Mutating a helical minibinder against MgsR

The starting design is a 69-residue, three-helix minibinder that sits with its first two helices against the regulatory protein MgsR from Bacillus subtilis. Every structure and binding effect described here is a computer prediction, not a measurement.

Target sequence: MEQQLTFYSYPSCTSCRKTKHWLKAHQIEFNERHLFRETPTREELKYILSLTTEGIDEILATRSQTFKNLNLNIEEMTVNEVLELLIEKPKLLRRPILVDNKKLVIGYNPGELLKLSKKKTVHQSA

Starting binder: SEEEIARLLRIGALFVRRRIRKRPGASPEERRALREILVEEFRAFLRDNGFPDVPPAEFEEAFREILRR

Backbone model:
Amino acid sequence: MEQQLTFYSYPSCTSCRKTKHWLKAHQIEFNERHLFRETPTREELKYILSLTTEGIDEILATRSQTFKNLNLNIEEMTVNEVLELLIEKPKLLRRPILVDNKKLVIGYNPGELLKLSKKKTVHQSA
Amino acid sequence: SEEEIARLLRIGALFVRRRIRKRPGASPEERRALREILVEEFRAFLRDNGFPDVPPAEFEEAFREILRR
């Protein structure tokens, strides 16, 4: 079997519920990770970051009240400091986050989710 | 592994690019100085992840590709 899709989410998130329903409707298997009880590890965060095109701006929920309340100067933080921040405060992550092989989808995005479905179908033989 | 090194180099290059883009009025000398500081921070990051001996050429190539744009 190819590597399973990892779905980082939490139950009260509307986009997460829509994405979960989409995945089930398309018969895509996934490993669900609760963002706050099973927070991404440092290694998982590094992997996610490496899949982005624009770096931390793609994964950081800068418009959230949690981020605004911290009043951080993100521009002065090192890579290690950003990683530690996200581990300590997972509410700063955009959600949901989906990772499959070398593909990253953030938020409810059926167009990008279809690309995951096509790759899963092609790689079902084992 | 080489795959892990490549991922770390990409993360570093994206981080450097972002930091430089946030300083649009910097002179060429100021950008070069900032780049050197950021490269040293990133070398520390690589050491902390078990890769103290990544050759300078790999840094230069990764950063050149990202900073080109």
């Amino acid at each position: 079997m190819e590597q399973q899709l990892t779905f980082y989410s939490y139950p009260s998130c509307t986009s997460c519920r829509k994405t979960k329903h989409w995945l089930k409707a398309h018969q895509i298997e996934f490993n669900e990770r609760h963002l706050f009880r099973e927070t991404p590890t440092r290694e998982e965060l590094k992997y996610i970051l490496s899949l982005t095109t624009e770096g931390i701006d793609e994964i950081l929920a800068t418009r959230s009240q949690t981020f605004k309340n911290l009043n951080l100067n993100i521009e002065e933080m090192t890579v290690n400091e950003v990683l530690e921040l996200l581990i300590e405060k997972p509410k700063l992550l955009r959600r949901p986050i989906l990772v499959d092989n070398k593909k990253l989808v953030i938020g409810y995005n059926p167009g990008e989710l279809l690309k995951l479905s096509k790759k899963k179908t092609v790689h079902q033989s084992a | 592994s080489e795959e892990e090194i490549a991922r770390l180099l990409r993360i570093g290059a994206l981080f450097v690019r972002r930091r430089i883009r946030k300083r649009p009025g910097a002179s060429p000398e100021e950008r070069r100085a900032l780049r050197e500081i950021l490269v040293e921070e990133f070398r520390a990051f690589l050491r902390d992840n078990g890769f103290p001996d990544v050759p300078p050429a790999e840094f230069e190539e990764a950063f050149r590709e990202i900073l080109r744009r």

Helix 1 makes most of the contacts. Its Ile11 rests against the target's Lys46, Leu49 and Ser50, while a run of basic side chains pairs with the target's Glu54, Asp57, Glu75 and Glu76. From helix 2, Phe45, Asp48 and Asn49 cover a neighbouring patch around the target's Lys46 and Asn80. All mutations below are in the binder, each made on the working design, meaning the best so far.

Round 1 changes Leu14 to Asn and Phe15 to Thr. The leucine lies against target Gly55, and the phenylalanine against Met77, Thr78 and Val79. The pair is predicted to bind far more weakly, and no reliable pose emerges. Lost nonpolar packing is a plausible cause, but the two effects cannot be separated.

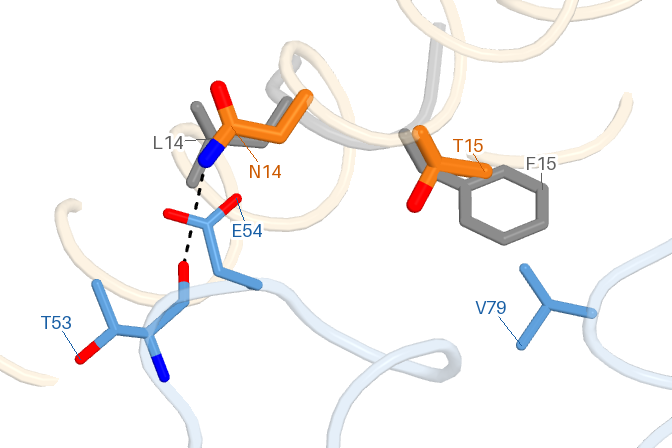
Leu14 to Asn and Phe15 to Thr near target Thr53, Glu54 and Val79, with the old binder overlaid on the new pose (old side chains gray, new orange, target blue). The close-ups each come from a single predicted structure, whose polar contacts are dashed; the text goes by what most predictions agree on, which may be fewer bonds.

Round 2 takes Leu14 to Asp, again opposite target Gly55, along with Asp53 to Asn in a binder loop with no lasting target contact. By the score, this is far inferior. The binder cannot be placed with confidence. I suspect a carboxylate is unwelcome so near target Glu54 and Asp57, though it is not tested alone.

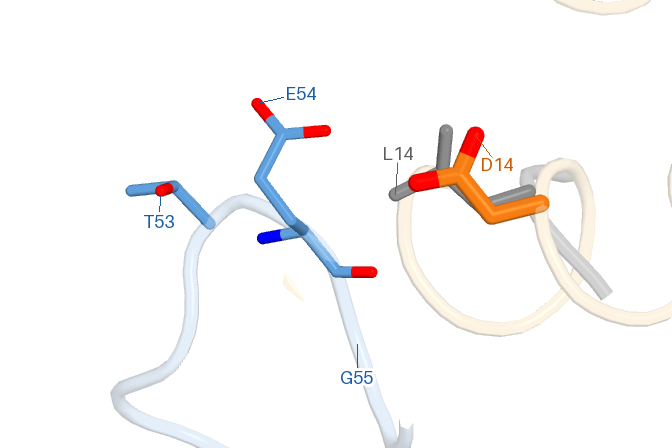
Leu14 to Asp near target Thr53, Glu54 and Gly55, with the old binder overlaid on the new pose.

Round 3 combines Phe45 to Trp with Asn49 to Asp. The phenylalanine covers target Val79, Asn80 and Leu83, and the asparagine hydrogen bonds to target Lys46. The variant is predicted to bind more weakly. Trp45 adds contact with Lys46 and a hydrogen bond to Asn80, while Asp49 forms salt bridges with target Arg42 and Lys46. However, Asp49 also sits near the like charge of target Glu43, and binder Asp48 loses its bond to Asn80, which may outweigh those gains.

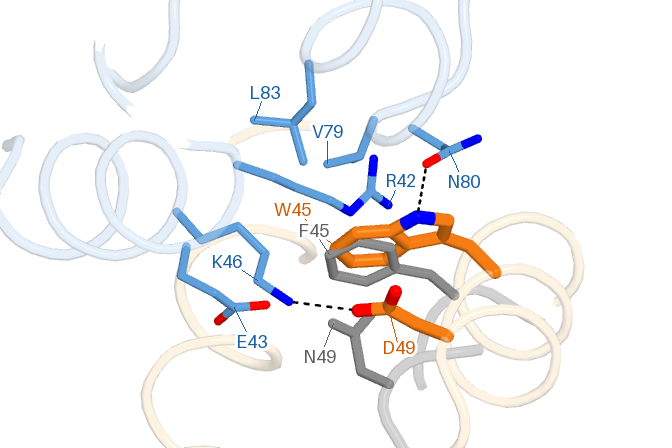
Phe45 to Trp and Asn49 to Asp among target Arg42, Glu43, Lys46, Val79, Asn80 and Leu83.

Round 4 mutates Phe42 to Gly, at a helix 2 position that makes no consistent contact with MgsR. It is slightly superior by the score and becomes the working design. The glycine makes none either, so the contacts do not explain the gain.

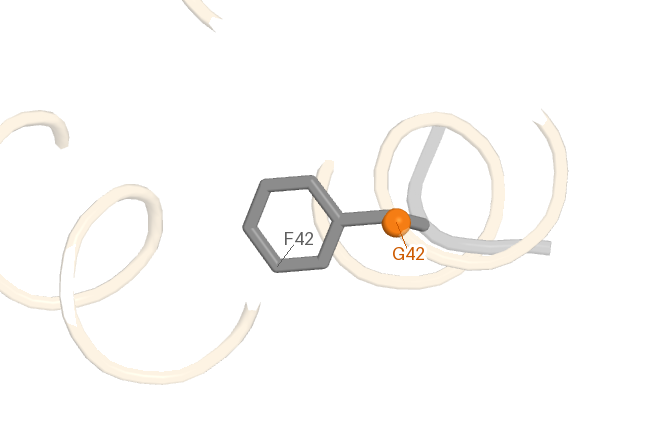
Phe42 to Gly, with no target residue close enough to draw.

Round 5 pairs Phe45 to Trp, over target Val79, Asn80 and Leu83, with Arg69 to Gln at the binder's C terminus, off the interface. This version is predicted to bind slightly more tightly, and both mutations are kept. The larger ring retains the old contacts and reaches target Lys46, although binder Phe15 slips off Met77 and Thr78. Gln69 stays out of contact, making the indole the likelier contributor, without proving it. That also casts suspicion on Asp49 in round 3.

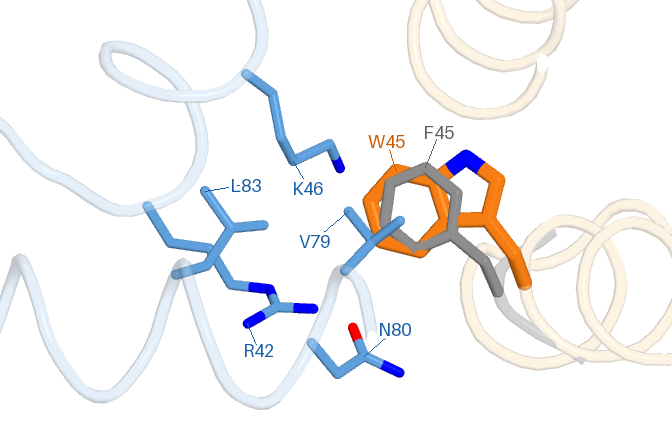
Phe45 to Trp beside target Arg42, Lys46, Val79, Asn80 and Leu83.

In round 6 the mutations are Arg21 to Tyr and Trp45 to Gln. The arginine forms a salt bridge with target Glu54, and the tryptophan spans Lys46, Val79, Asn80 and Leu83. The result is far inferior by the score, with no trustworthy pose. Giving up a charge pair and a broad ring together probably loosens both helices' hold.

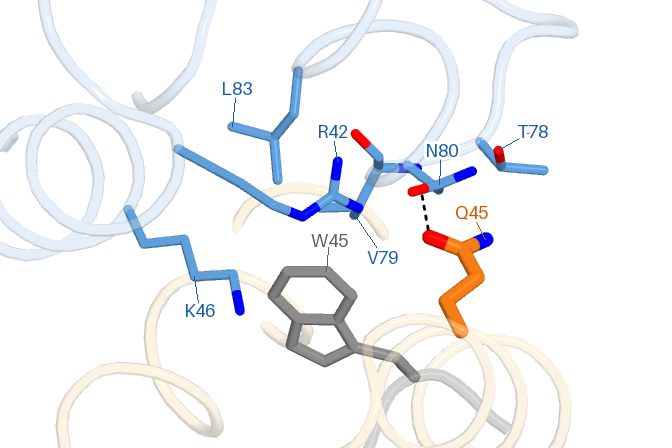
Trp45 to Gln beside target Arg42, Lys46, Thr78, Val79, Asn80 and Leu83.

Round 7 changes only Trp45 to Pro, on that same patch. The binder is predicted to bind more weakly. Proline reaches just target Val79, and binder Asp48 loses its hydrogen bond to Asn80. New contacts elsewhere, including a salt bridge from binder Glu4 to target Lys46, do not compensate. Reduced coverage is the likely cost, and proline may also distort helix 2.

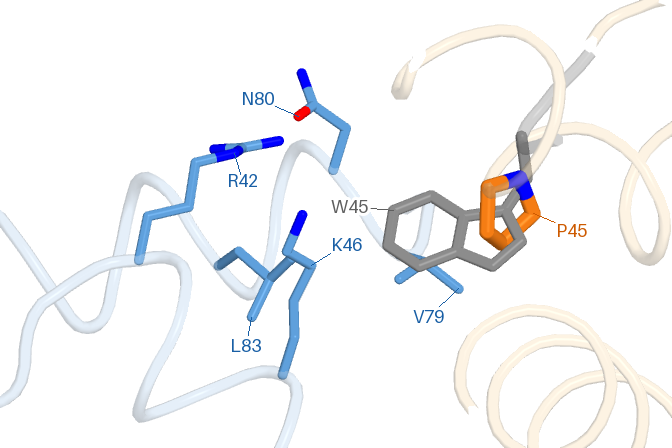
Trp45 to Pro beside target Arg42, Lys46, Val79, Asn80 and Leu83.

Round 8 is Arg19 to Tyr, replacing a side chain that hydrogen bonds to the backbone of target Glu75. The score is essentially unchanged, and the arginine stays. Tyrosine only grazes Glu75 and Glu76, but binder Arg23 picks up a bond to the Glu75 backbone, which may cover the loss.

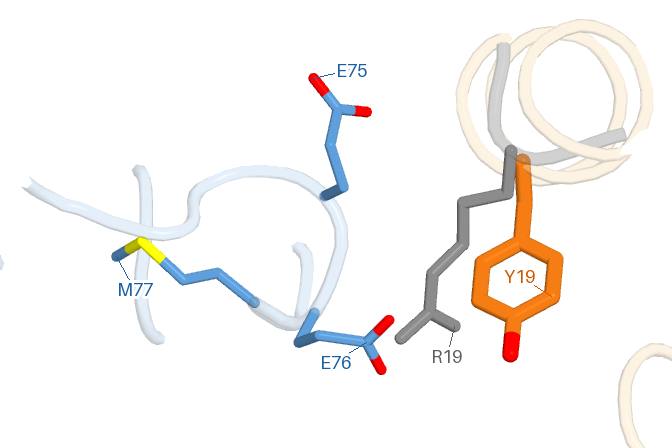
Arg19 to Tyr near target Glu75, Glu76 and Met77.

Round 9 turns Phe15 to Gln, where the ring now leans on target Val79 and Val82. Predicted binding is slightly tighter, and the mutation is carried forward. Glutamine still touches Val79 and adds a hydrogen bond to the backbone of target Met77, while binder Ile11 also comes against Val79. The site seems to suit a side chain long enough to pack while offering a polar tip to the backbone. The threonine in round 1 may have lacked that reach.

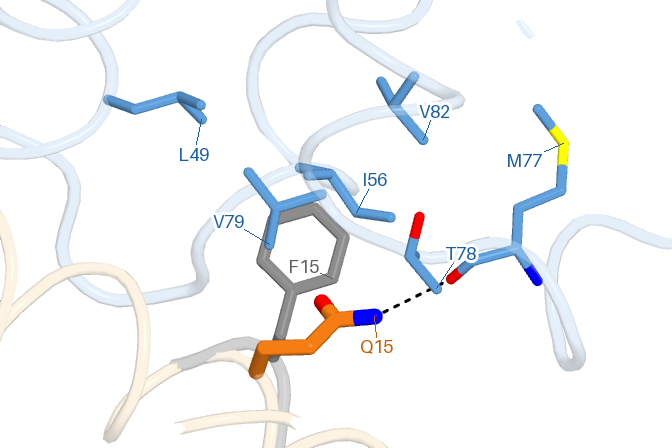
Phe15 to Gln among target Leu49, Ile56, Met77, Thr78, Val79 and Val82.

Round 10 reverses a charge on helix 3, Glu60 to Arg, away from the interface. It comes out about level by the score and is not kept. Arg60 finds no partner on the target, and binder Lys22 loses a salt bridge to target Glu75 at no evident cost.

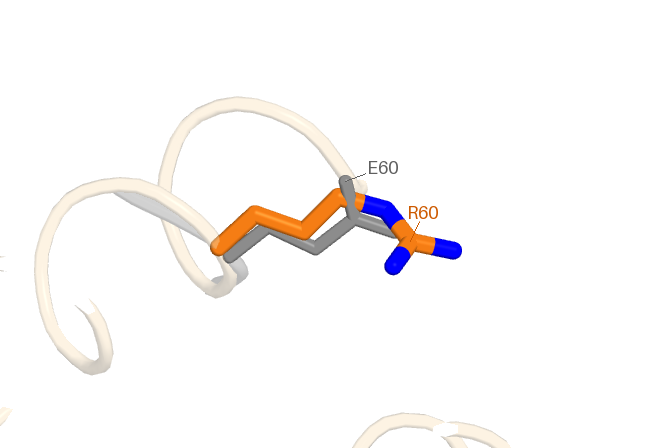
Glu60 to Arg, with no target residue in drawing range.

Round 11 tries Trp45 to Met, exchanging the ring over target Lys46, Val79, Asn80 and Leu83 for a flexible nonpolar chain. This is inferior by the score. Methionine merely brushes Val79 and Asn80, and across the interface binder Arg17 and Arg21 lose their salt bridges to target Glu54. Hydrophobicity alone appears insufficient here, as the patch seems to need a broad, rigid face.

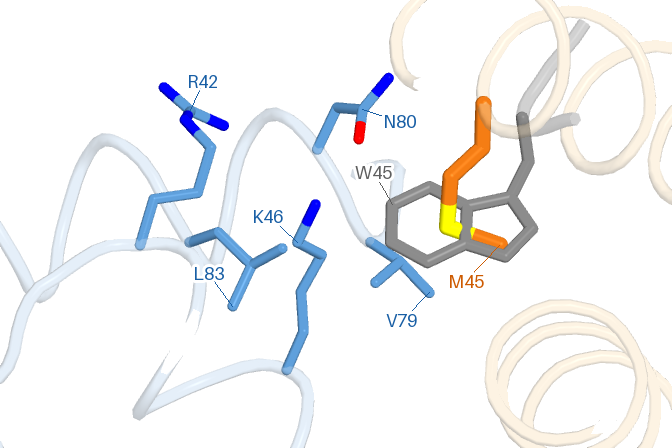
Trp45 to Met beside target Arg42, Lys46, Val79, Asn80 and Leu83.

Round 12 changes Glu2 to Arg at the start of helix 1, where the glutamate has no regular target partner. The mutant is predicted to bind slightly more tightly and takes over as the working design. Arg2 has no partner either. A more positive binder might suit this acidic site at long range, but round 10 showed no such benefit, so the cause remains open.

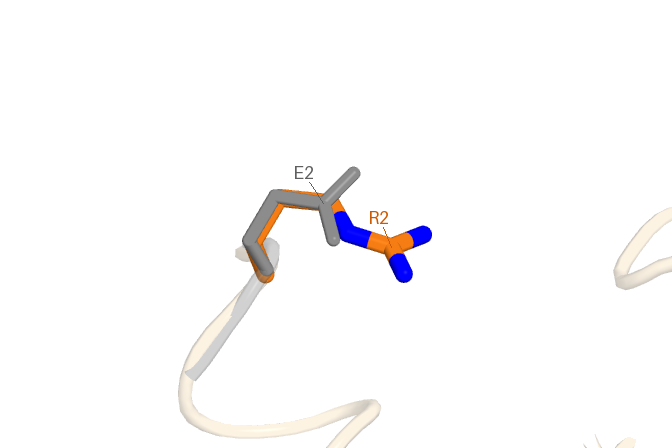
Glu2 to Arg, with no target residue near enough to show.

Round 13 makes Pro56 to Glu on helix 3, another position out of steady contact. Predicted binding hardly moves, so the proline remains. The glutamate stays off the interface. Elsewhere, binder Arg19 gains a salt bridge to target Glu76 and binder Leu8 loses touch with target Lys46, shifts that may cancel or matter little.

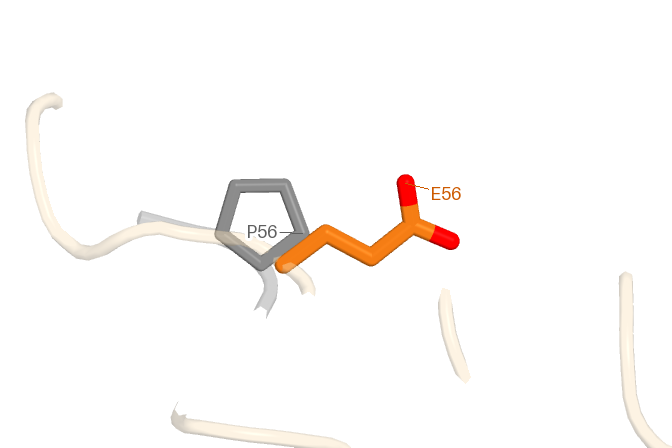
Pro56 to Glu, with no target residue close enough to draw.

Round 14 substitutes Ile37 to Arg on helix 2, where the isoleucine does not consistently reach MgsR. The design is slightly inferior by the score. Arg37 forms a salt bridge with target Glu76, while binder Lys22 loses its own with Asp57. An exposed ion pair often earns little because water already solvates both charges, though the contacts do not clearly explain the dip.

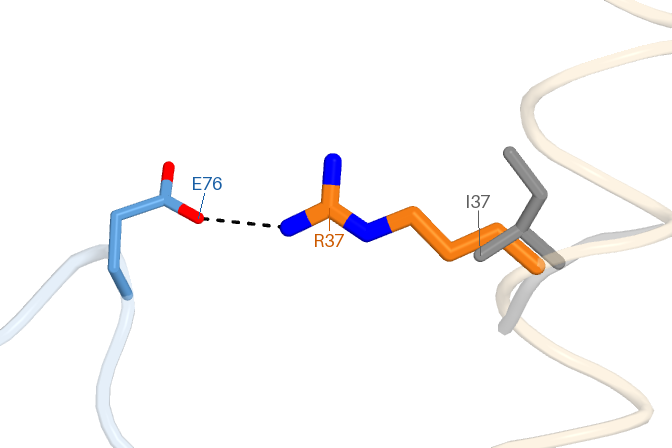
Ile37 to Arg next to target Glu76.

Round 15 is Asn49 to Leu, replacing the amide that hydrogen bonds to target Lys46 with a hydrocarbon of similar size. It is predicted to bind far more weakly. With no dependable pose to inspect, my inference is that Lys46 needs a polar partner here. Round 3 hints that a neutral one is preferable, given target Glu43 nearby.

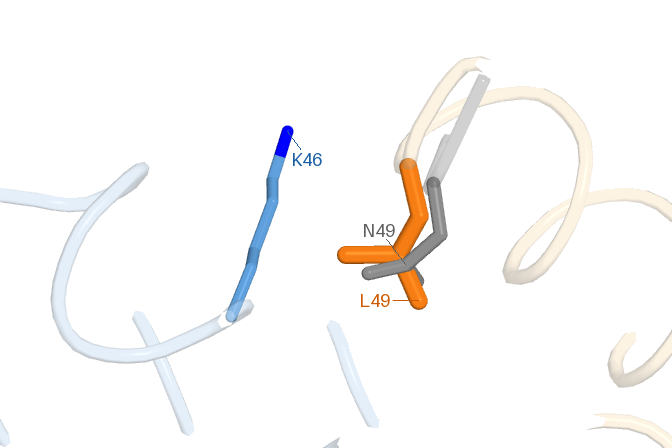
Asn49 to Leu by target Lys46, with the old binder overlaid on the new pose.

Round 16 switches Glu65 to Arg, at a helix 3 position clear of the target. The score shows no real difference, and the glutamate is retained. Arg65 also stays clear, although binder Leu14 gains contact with target Thr53. Simply adding positive charge does not seem to be enough.

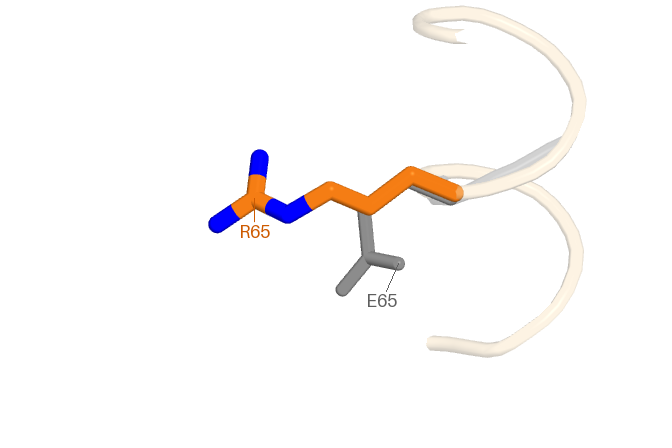
Glu65 to Arg, with no target residue in drawing range.

Round 17 brings Arg7 to Ile together with Arg18 to His. Arg7 lies along target Tyr47 and Ser50, while Arg18 rests on Ile56 and Asp57 and forms salt bridges with Asp57 and Glu75. Predicted binding is weaker. Ile7 keeps the same neighbours, whereas His18 touches Ile56 and hydrogen bonds to Asp57 without the salt bridges. Binder Lys22 also loses its bridge to Glu75. The shorter, mostly neutral histidine is the likelier culprit, though the pairing leaves that uncertain.

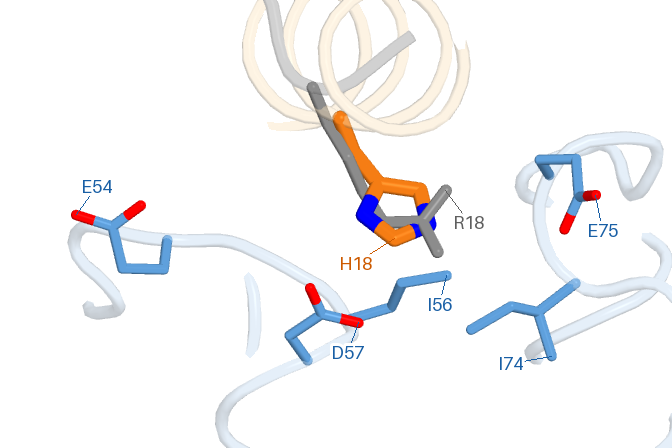
Arg18 to His among target Glu54, Ile56, Asp57, Ile74 and Glu75.

Round 18 trims Lys22 to Ala, removing a charge that pairs with target Asp57 and Glu75. The two designs are about equal by the score, and the lysine stays. Alanine still touches Glu75, binder Arg18 gains contact with target Ile74, and binder Arg19 pairs with Glu76. These arginines probably make the lysine's charge dispensable.

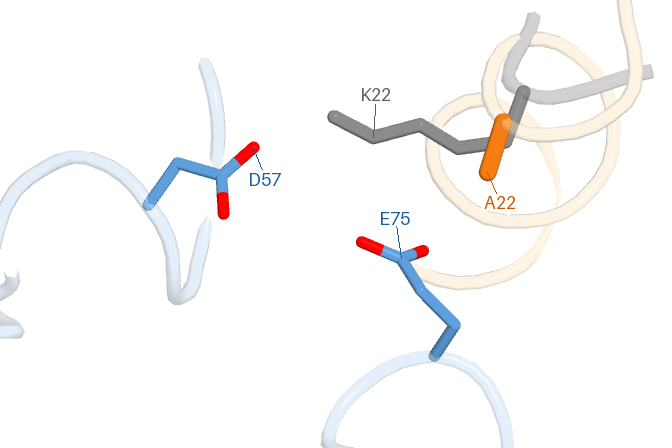
Lys22 to Ala near target Asp57 and Glu75.

The best design overall is the one from round 12, carrying Glu2 to Arg, Phe15 to Gln, Phe42 to Gly, Phe45 to Trp and Arg69 to Gln. Each step is slight, yet together they give a design predicted to bind far more tightly than the start, with a confidently modelled interface.

Final binder: SREEIARLLRIGALQVRRRIRKRPGASPEERRALREILVEEGRAWLRDNGFPDVPPAEFEEAFREILRQ

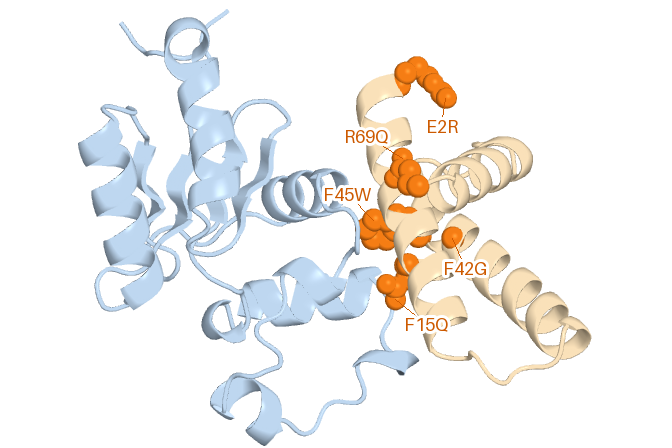
The whole final complex, with the target pale blue, the binder pale orange and side chains that differ from the start as orange spheres.

The predictions favor a binder that packs against the target's Lys46, Leu49 and Val79 and meets the adjoining acidic residues with well-placed positive charge. On helix 1, that means nonpolar Ile11 and Leu14, a glutamine at 15 to reach the backbone of target Met77, and arginines at 17, 18 and 21 facing target Glu54, Asp57 and Glu75, with binder Arg10 bonding to the backbone at Ser50 and Thr52. Of these positions, only 15 is tested alone, and the case for 10, 11 and 17 rests on modelled contacts. On helix 2, they favor a broad aromatic at 45, with Asp48 hydrogen bonding to target Asn80 and a neutral amide at 49 bonding to target Lys46.

Binder positions 19 and 22 tolerate the substitutions tried, and the helix 3 changes make little difference. The predictions argue against small or flexible replacements at 45 and leucine at 49. Less certainly, they also disfavor an acid at 49, short polar side chains at 14, and giving up the long, charged side chain at 18.